# Swaps in a minibinder against a MerR family regulator

A tyrosine juts from a helix of the target, a MerR family transcriptional regulator from Lachnospiraceae, with a histidine and several arginines nearby. A 94-residue minibinder faced this site through its third and fourth helices. All structures and binding effects described here were model predictions, not experimental findings.

Target sequence, possibly a single domain: MKLNVLETSKKLNMSPHTIRYYTNVGLVPSLEYDEHGNRVFDGDDLNWLLCARFLRESGMPVAQVKHYFSLCQQGDSTIQERFDILLKLQEQTEGELKQIQRRADCINNKIEHCRRILARQIPDDCNPIYWPADSLN

Starting binder: SSVDEDELVEELLEALDRVGFDVDRSSVRRFVRRLLRIFRELKRAGRLTVDNFINYAADAFVEELGVDEDDPNIDEIMVAGHQFSDDVLDRLLS

The predicted pose of the binder on its target:
């Protein structure tokens, strides 16, 4: 049974605009159009859309998702290559998480320091107007 | 039947601002004008469908606005463009 974009949108709980974007950039390898130019989706196409959403929301670039899907279509012989792609994505995602954590820690420290300034426990020493200009001579 | 080009330009500028895509007004106006031309050409050729219109509109969106495929917000930018084009089509058909 074939679905149109709106029916697919309801079934997957996925915006029709996201579905159209993903199909436009080639993330549904077996996509067909009817004689009027409308997209028609079968069960395999819905699976591609769900996987595309997951990979795209995980930060995988469109070109890499297309490559990953081409490897999927080749079957079991590409399992190692697909795993290596996911490991690289994991490494990138973990790196981004660490950077966000460092920023949060920095701001938390500045907040705690500023609380001590507001409580008059220390001077306003984080204000650049009070810093020495010794590094300029 | 008349669609206010200035209103469409402002609506798209606002939508793109919400997703953090910085774009100039003249580029947005070129896209809006091209979008209206796509509608007329597809209608005259008897090929007007939502999917046909959106496909040509998406290409025009990338080209006229200079959308970078490597933009970290690319999905949000492109979805906003698709939604705007769909909204315009609805107005043109109403």
């Amino acid at each position: 049974m074939k679905l149109n974009v709106l029916e697919t949108s309801k079934k997957l709980n996925m915006s029709p605009h996201t579905i159209r974007y993903y199909t436009n950039v080639g993330l549904v390898p077996s996509l067909e159009y009817d004689e009027h130019g409308n997209r028609v989706f079968d069960g395999d196409d819905l699976n591609w859309l769900l996987c595309a959403r997951f990979l795209r929301e995980s930060g995988m670039p469109v070109a890499q998702v297309k490559h990953y899907f081409s490897l999927c279509q080749q079957g079991d012989s590409t399992i190692q290559e697909r795993f290596d792609i996911l490991l690289k994505l994991q490494e990138q995602t973990e790196g981004e998480l660490k950077q966000i954590q460092r920023r949060a820690d920095c701001i938390n420290n500045k907040i705690e320091h500023c609380r001590r300034i507001l409580a008059r426990q220390i001077p306003d020493d984080c204000n650049p107007i009070y810093w020495p200009a010794d590094s300029l001579n | 039947s008349s669609v206010d080009e200035d209103e469409l330009v402002e609506e798209l500028l606002e939508a793109l601002d919400r997703v953090g895509f910085d774009v100039d007004r003249s580029s947005v106006r070129r896209f809006v004008r091209r979008l209206l031309r796509i509608f007329r050409e597809l209608k005259r050729a008897g090929r007007l469908t939502v999917d046909n219109f959106i496909n040509y509109a998406a290409d025009a969106f990338v080209e006229e606005l200079g959308v970078d495929e490597d933009d970290p917000n690319i999905d949000e930018i492109m979805v906003a463009g698709h939604q705007f084009s769909d909204d315009v089509l609805d107005r043109l058909l109403s």

A script chose the swaps, making each mutant from the running best. Residue numbers refer to the binder unless marked as the target's.

## p.Asn52Leu + p.Val79Pro

Asn52, on helix 3, grazed target His36 and Gly37, while Val79, on helix 4, packed against target His17 and Thr18. This pair was predicted to fall far below the running best. No reliable complex emerged. Proline probably disrupted helix 4, although the leucine may have contributed.

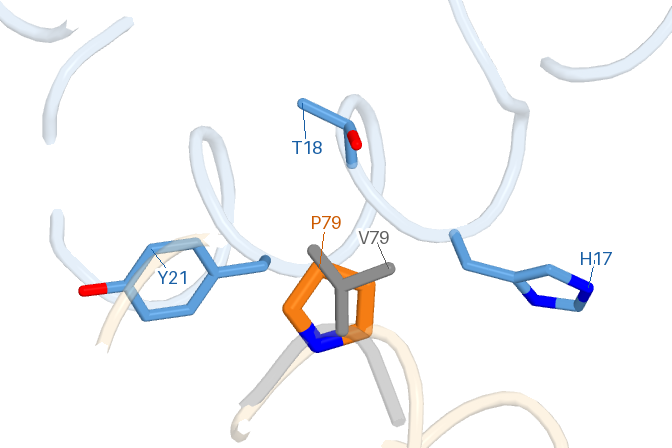
The p.Val79Pro swap near target His17, Thr18 and Tyr21, with the old side chain gray, the new one orange and target residues blue. Here and below, any dashes link polar atoms that lie close in one sampled model; only those that persist from model to model count as bonds in the text.

## p.Gln83Arg

Gln83, on helix 4, lay against target His17. The swap left predicted binding about as good, and was not kept. Arginine made the same contact, suggesting that its charge gained nothing here.

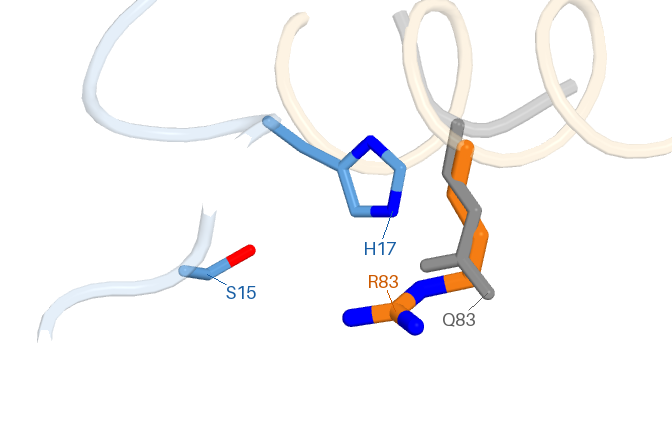
The p.Gln83Arg swap beside target Ser15 and His17.

## p.Asp51Glu

Asp51, on helix 3, formed salt bridges with target Arg20 and Arg39, packed against target Asn38 and Arg39, and hydrogen-bonded to the latter's backbone. Relative to the running best, the mutant was predicted to bind worse. Its placement was uncertain. Glutamate kept the charge, so its extra length may have fitted this network less well in this background.

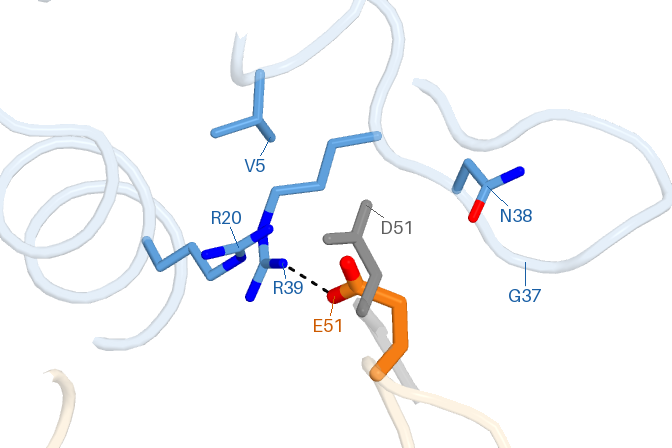
The p.Asp51Glu swap among target Arg20, Gly37, Asn38 and Arg39.

## p.Asp51Leu

The same aspartate, bridging target Arg20 and Arg39, became a hydrophobic residue of similar size. With leucine installed, the binder was predicted to be far inferior. It found no dependable pose, plausibly because leucine could neither balance the arginines nor accept a hydrogen bond.

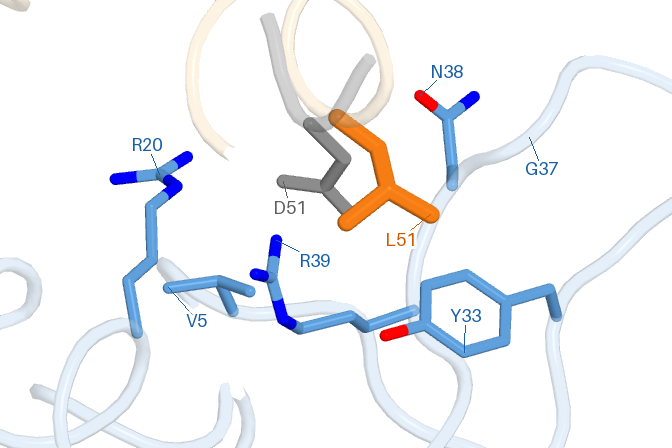
The p.Asp51Leu mutant laid onto the earlier pose, near target Arg20, Asn38 and Arg39.

## p.Asp86Thr

Asp86, on helix 4, rested against target His17. The mutant's predicted standing roughly matched the running best, which stayed in place. Threonine kept the contact, though His82 lost its hydrogen bond to target Asn24. The charge at position 86 appeared dispensable.

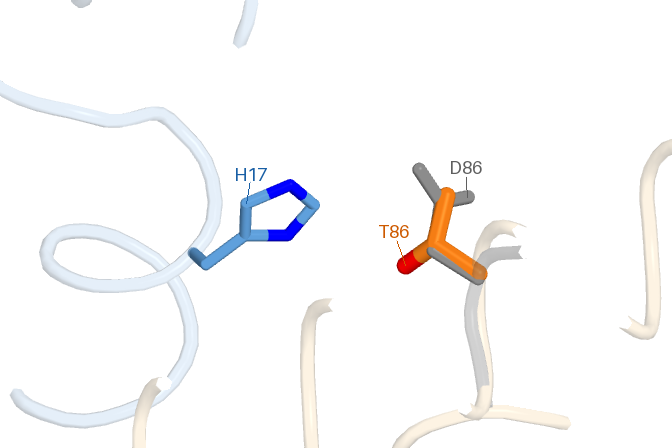
The p.Asp86Thr swap beside target His17.

## p.Ile74Val + p.His82Tyr

On helix 4, Ile74 only brushed target Tyr21 and Arg56. His82 packed against target His17, Arg20 and Tyr21 and hydrogen-bonded to target Asn24. The pair gave a stronger predicted binder and became the running best. Both new residues kept their predecessors' contacts. Tyrosine's larger ring may have filled the site better while still offering a polar tip, but neither swap was tested alone.

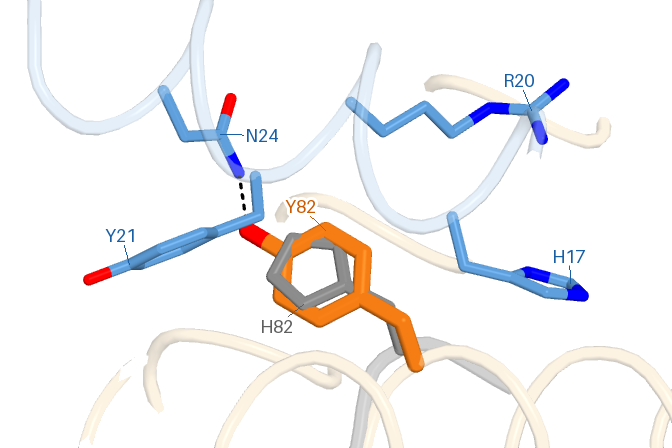
The p.His82Tyr swap against target His17, Arg20, Tyr21 and Asn24.

## p.Ala58Val + p.Tyr82Phe

Ala58, on helix 3, barely reached target Asn24, to which Tyr82 hydrogen-bonded while packing against target His17, Arg20 and Tyr21. Compared with the running best, predicted binding was far worse. The complex could not be placed reliably. Valine may have crowded the interface, phenylalanine lacked the hydroxyl, and either could have been responsible.

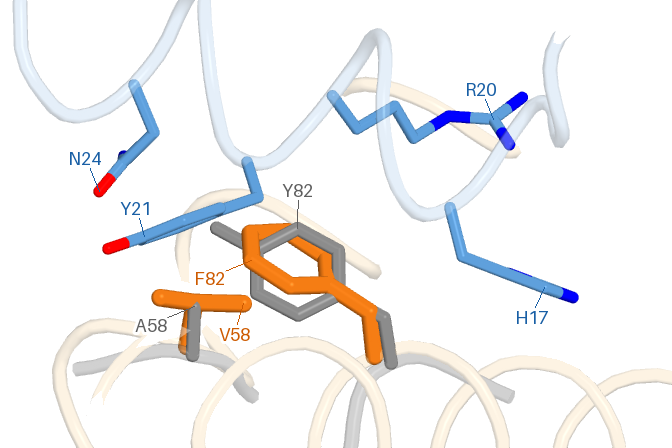
The p.Tyr82Phe + p.Ala58Val mutant near target His17, Arg20, Tyr21 and Asn24.

## p.Tyr82Arg

Tyr82 held its ring against target His17, Arg20 and Tyr21 and its hydrogen bond to target Asn24. With arginine in its place, the binder was modelled as far inferior. No convincing pose remained. Losing the ring and bringing a positive charge close to target Arg20 were both likely costs.

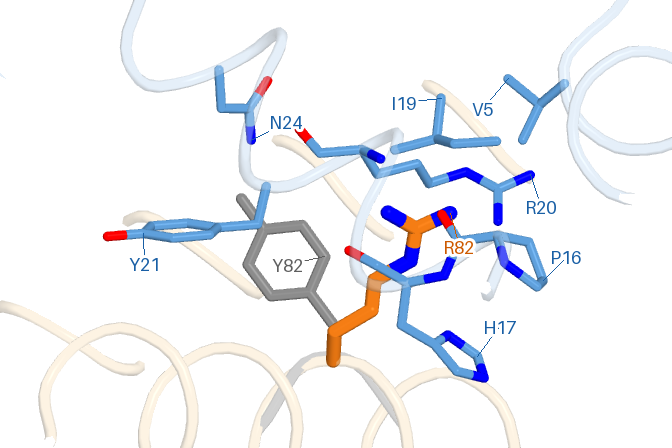
The p.Tyr82Arg mutant laid onto the earlier pose, near target His17, Arg20, Tyr21 and Asn24.

## p.Asp51Glu with Val74 and Tyr82 present

Asp51 still bridged target Arg20 and Arg39, touched target Asn38 and bonded to the backbone of target Arg39. This time glutamate was predicted to about match the running best, and aspartate stayed. Both salt bridges survived, but the backbone bond disappeared, packing moved to target Gly37, and Ile54 lost contact with target Arg20. This background seemed able to absorb the longer acid.

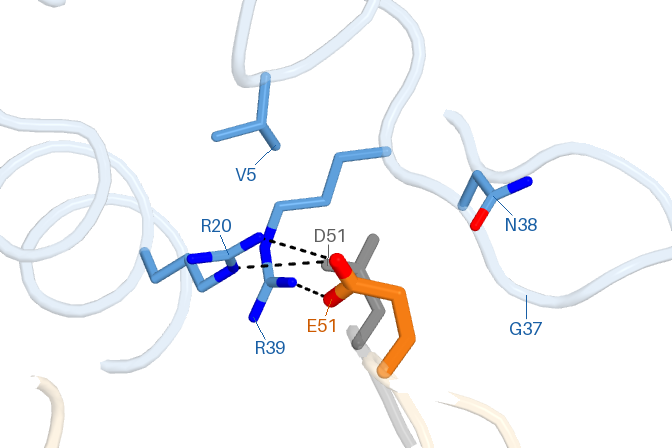
The p.Asp51Glu swap near target Arg20, Gly37, Asn38 and Arg39.

## p.Asp51Glu + p.Tyr82Trp

Asp51 paired with target Arg20 and Arg39, while Tyr82 contacted target His17, Arg20, Tyr21 and Asn24. These swaps left a far weaker predicted binder. Its pose was unresolved. Since glutamate alone had been tolerated in this background, suspicion fell on the bulky tryptophan or on the combination.

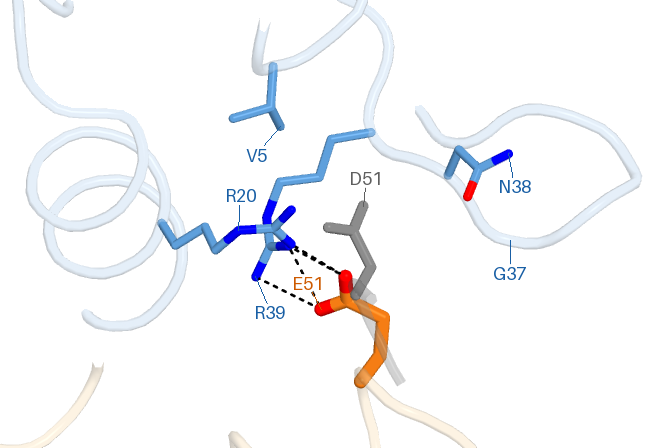
The p.Asp51Glu swap of this double mutant, near target Arg20, Asn38 and Arg39.

## p.Asn55Asp + p.Gln83Ala

Asn55, on helix 3, hydrogen-bonded to target Arg39, and Gln83 packed against target His17. Relative to the running best, the mutant was expected to bind better, and both swaps were carried forward. Asp55 turned the hydrogen bond into a salt bridge, while Ala83 kept its contact. The added charge pairing was a plausible cause, though helix-favoring alanine may also have helped.

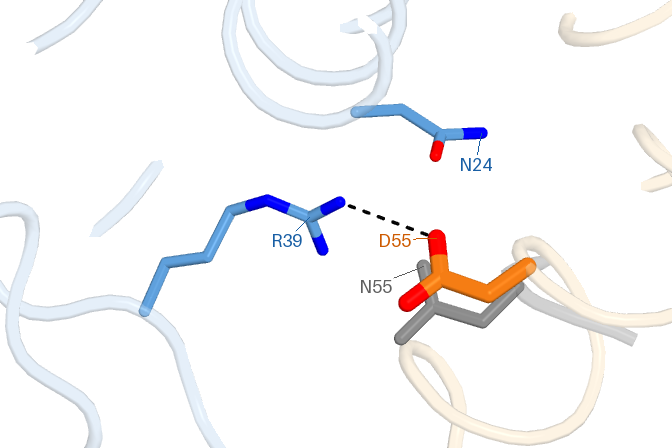
The p.Asn55Asp swap near target Asn24 and Arg39.

## p.Ala58Leu + p.Asp75Thr

Ala58 grazed target Asn24. Asp75, on helix 4, packed against and hydrogen-bonded to target Tyr21, and formed a salt bridge with target Arg56. With both swaps installed, predicted binding was far inferior. No trustworthy pose was found. Lost charge at 75 and added bulk at 58 were both possible explanations.

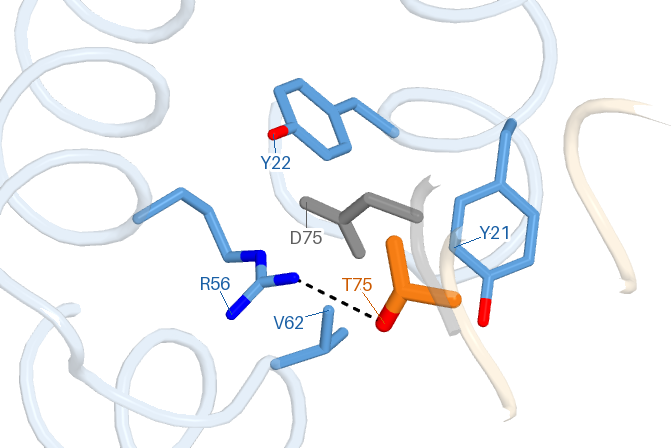
The p.Asp75Thr swap near target Tyr21, Tyr22 and Arg56.

## p.Ser27Ala + p.Ala57Gly

Neither Ser27, on helix 2, nor Ala57, on helix 3, had a steady target contact. The mutant stood about level with the running best in prediction and was not adopted. The replacements also made no lasting contact, which probably explained the indifference.

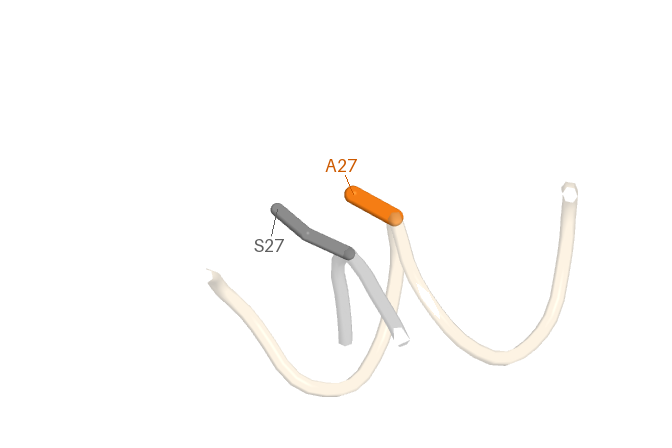
The p.Ser27Ala swap, with no target residue close enough to draw.

## p.Met78Leu + p.Tyr82Phe

Met78, on helix 4, lay against target Tyr21, and Tyr82 combined ring packing with its bond to target Asn24. The pair left the binder far weaker in prediction. Leu78 still touched target Tyr21, as Val79 now did too. Phe82 kept the packing but merely touched target Asn24. The missing hydrogen bond could have explained both Phe82 mutants, although each carried a second swap.

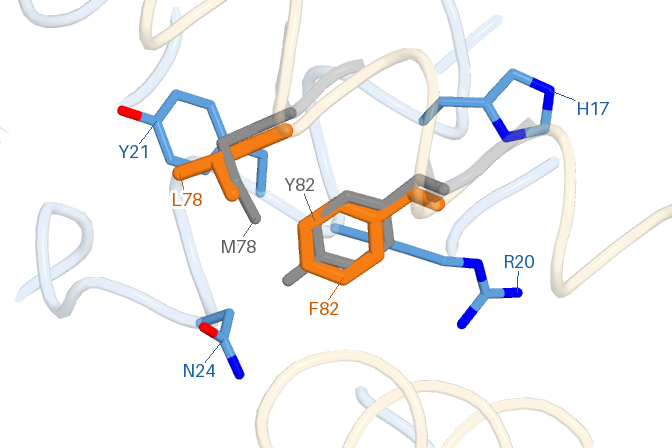
The p.Tyr82Phe + p.Met78Leu mutant near target His17, Arg20, Tyr21 and Asn24.

## p.Val74Ile + p.Asp75Ser

Val74 skimmed target Tyr21 and Arg56, whereas Asp75 made polar bonds to both. Against the running best, the mutant was predicted to bind far worse. The restored Ile74 remained marginal. Ser75 still packed against target Tyr21 but lost that hydrogen bond, and a neutral hydrogen bond replaced the salt bridge to target Arg56. Losing the carboxylate was the likelier cause, though it was not isolated.

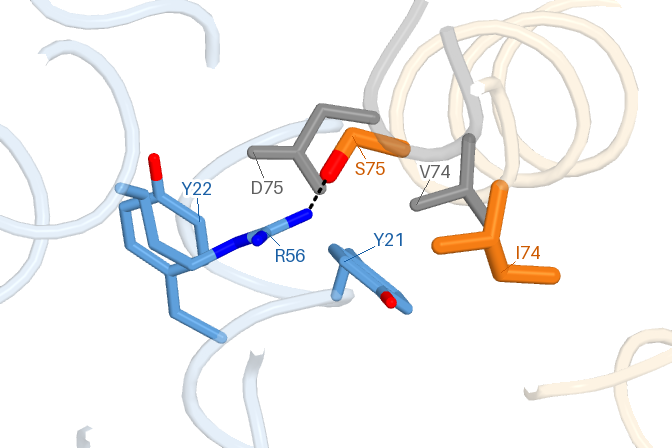
The p.Asp75Ser + p.Val74Ile mutant near target Tyr21, Tyr22 and Arg56.

## p.Asp75Trp + p.Ala83Leu

Asp75 linked target Tyr21 and Arg56, and Ala83 touched target His17. With these larger residues installed, the binder was computed to be far inferior. It had no credible pose. Position 83 had already accommodated long side chains, so replacing the acid with a large ring seemed the greater problem.

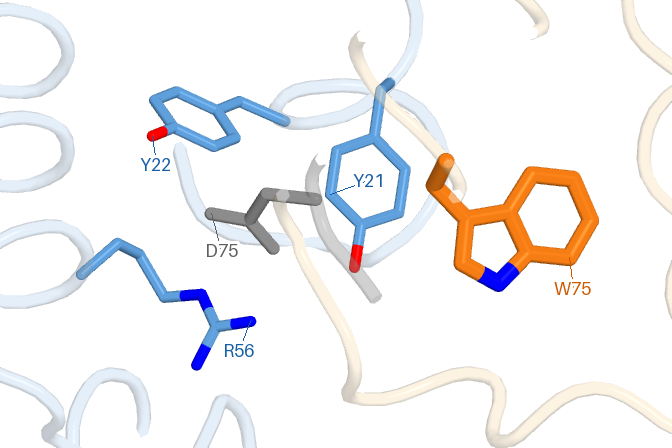
The p.Asp75Trp swap laid onto the earlier pose, near target Tyr21, Tyr22 and Arg56.

## p.Asp55Glu

Asp55 formed a salt bridge with target Arg39. The mutant was predicted to underperform the running best by a wide margin. Glu55 lost the bridge and only brushed target Asn24. Both shorter residues, asparagine and aspartate, had engaged the arginine, so length apparently mattered here.

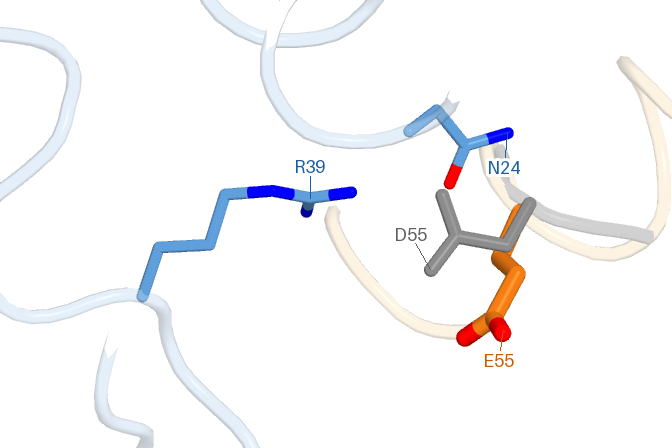
The p.Asp55Glu swap near target Asn24 and Arg39.

## p.Asp86Tyr

Asp86 sat against target His17. The swap left a roughly equivalent predicted binder and was not retained. Tyrosine made the same contact, as threonine had, suggesting a permissive edge of the interface.

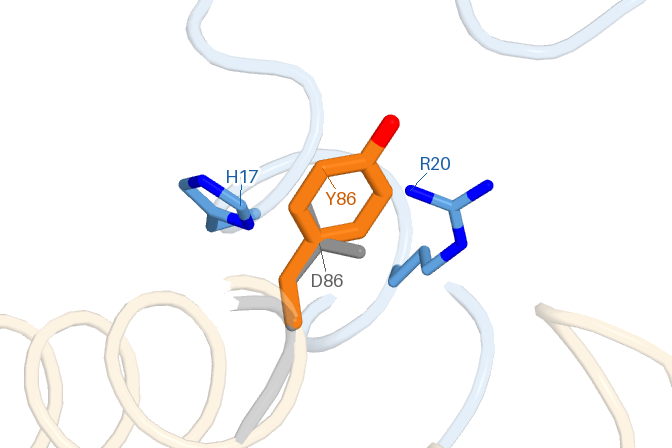
The p.Asp86Tyr swap near target His17 and Arg20.

## p.Ile54Thr

Ile54, on helix 3, packed against target Arg20. Relative to the running best, the mutant was predicted to bind better, and it took the lead. Thr54 scarcely touched the arginine, but Val50 now packed against it and Thr49 against target Asn38. The smaller side chain may have let this end of helix 3 settle closer.

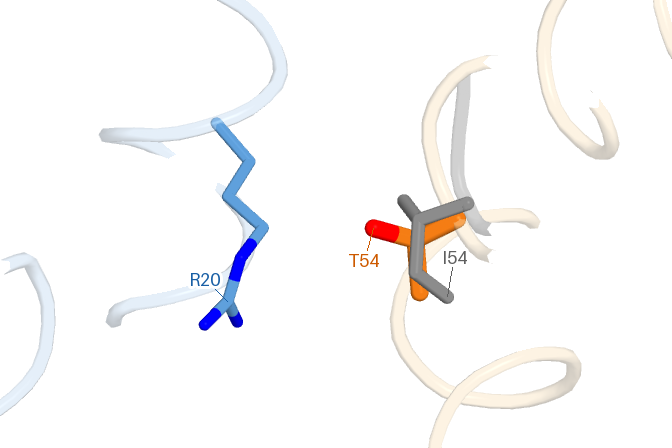
The p.Ile54Thr swap beside target Arg20.

## The final design

The best design overall carried p.Ile54Thr + p.Asn55Asp + p.Ile74Val + p.His82Tyr + p.Gln83Ala. It was predicted to bind far better than the start, with a confidently modelled interface. In it, Thr49 also hydrogen-bonded to target Asn38, and Asn52 to the backbone of target His36.

Final binder: SSVDEDELVEELLEALDRVGFDVDRSSVRRFVRRLLRIFRELKRAGRLTVDNFTDYAADAFVEELGVDEDDPNVDEIMVAGYAFSDDVLDRLLS

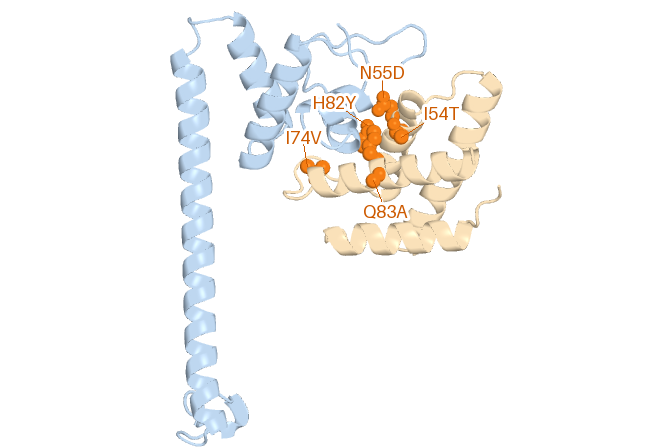
The final complex, with the target pale blue, the binder pale orange and side chains differing from the start as orange spheres.

## What this target wanted

The predictions favored short acids facing the target's arginines: Asp51 for target Arg20 and Arg39, Asp55 for target Arg39, and Asp75 for target Arg56 and Tyr21. Glutamate was at best neutral at 51 and very costly at 55. Leucine at 51 and every mutant lacking Asp75 fared badly, although the latter all carried second swaps.

At 82, the models preferred a ring able to hydrogen-bond to target Asn24 while packing against target His17, Arg20 and Tyr21. The best designs had tyrosine, and mutants with arginine, phenylalanine or tryptophan fell far behind. Met78 and Val79 supplied the neighboring hydrophobic packing, threonine was preferred over isoleucine at 54, and positions 83 and 86 tolerated variety. On the weaker evidence of paired swaps, the predictions also argued against added bulk at 58 and proline within helix 4.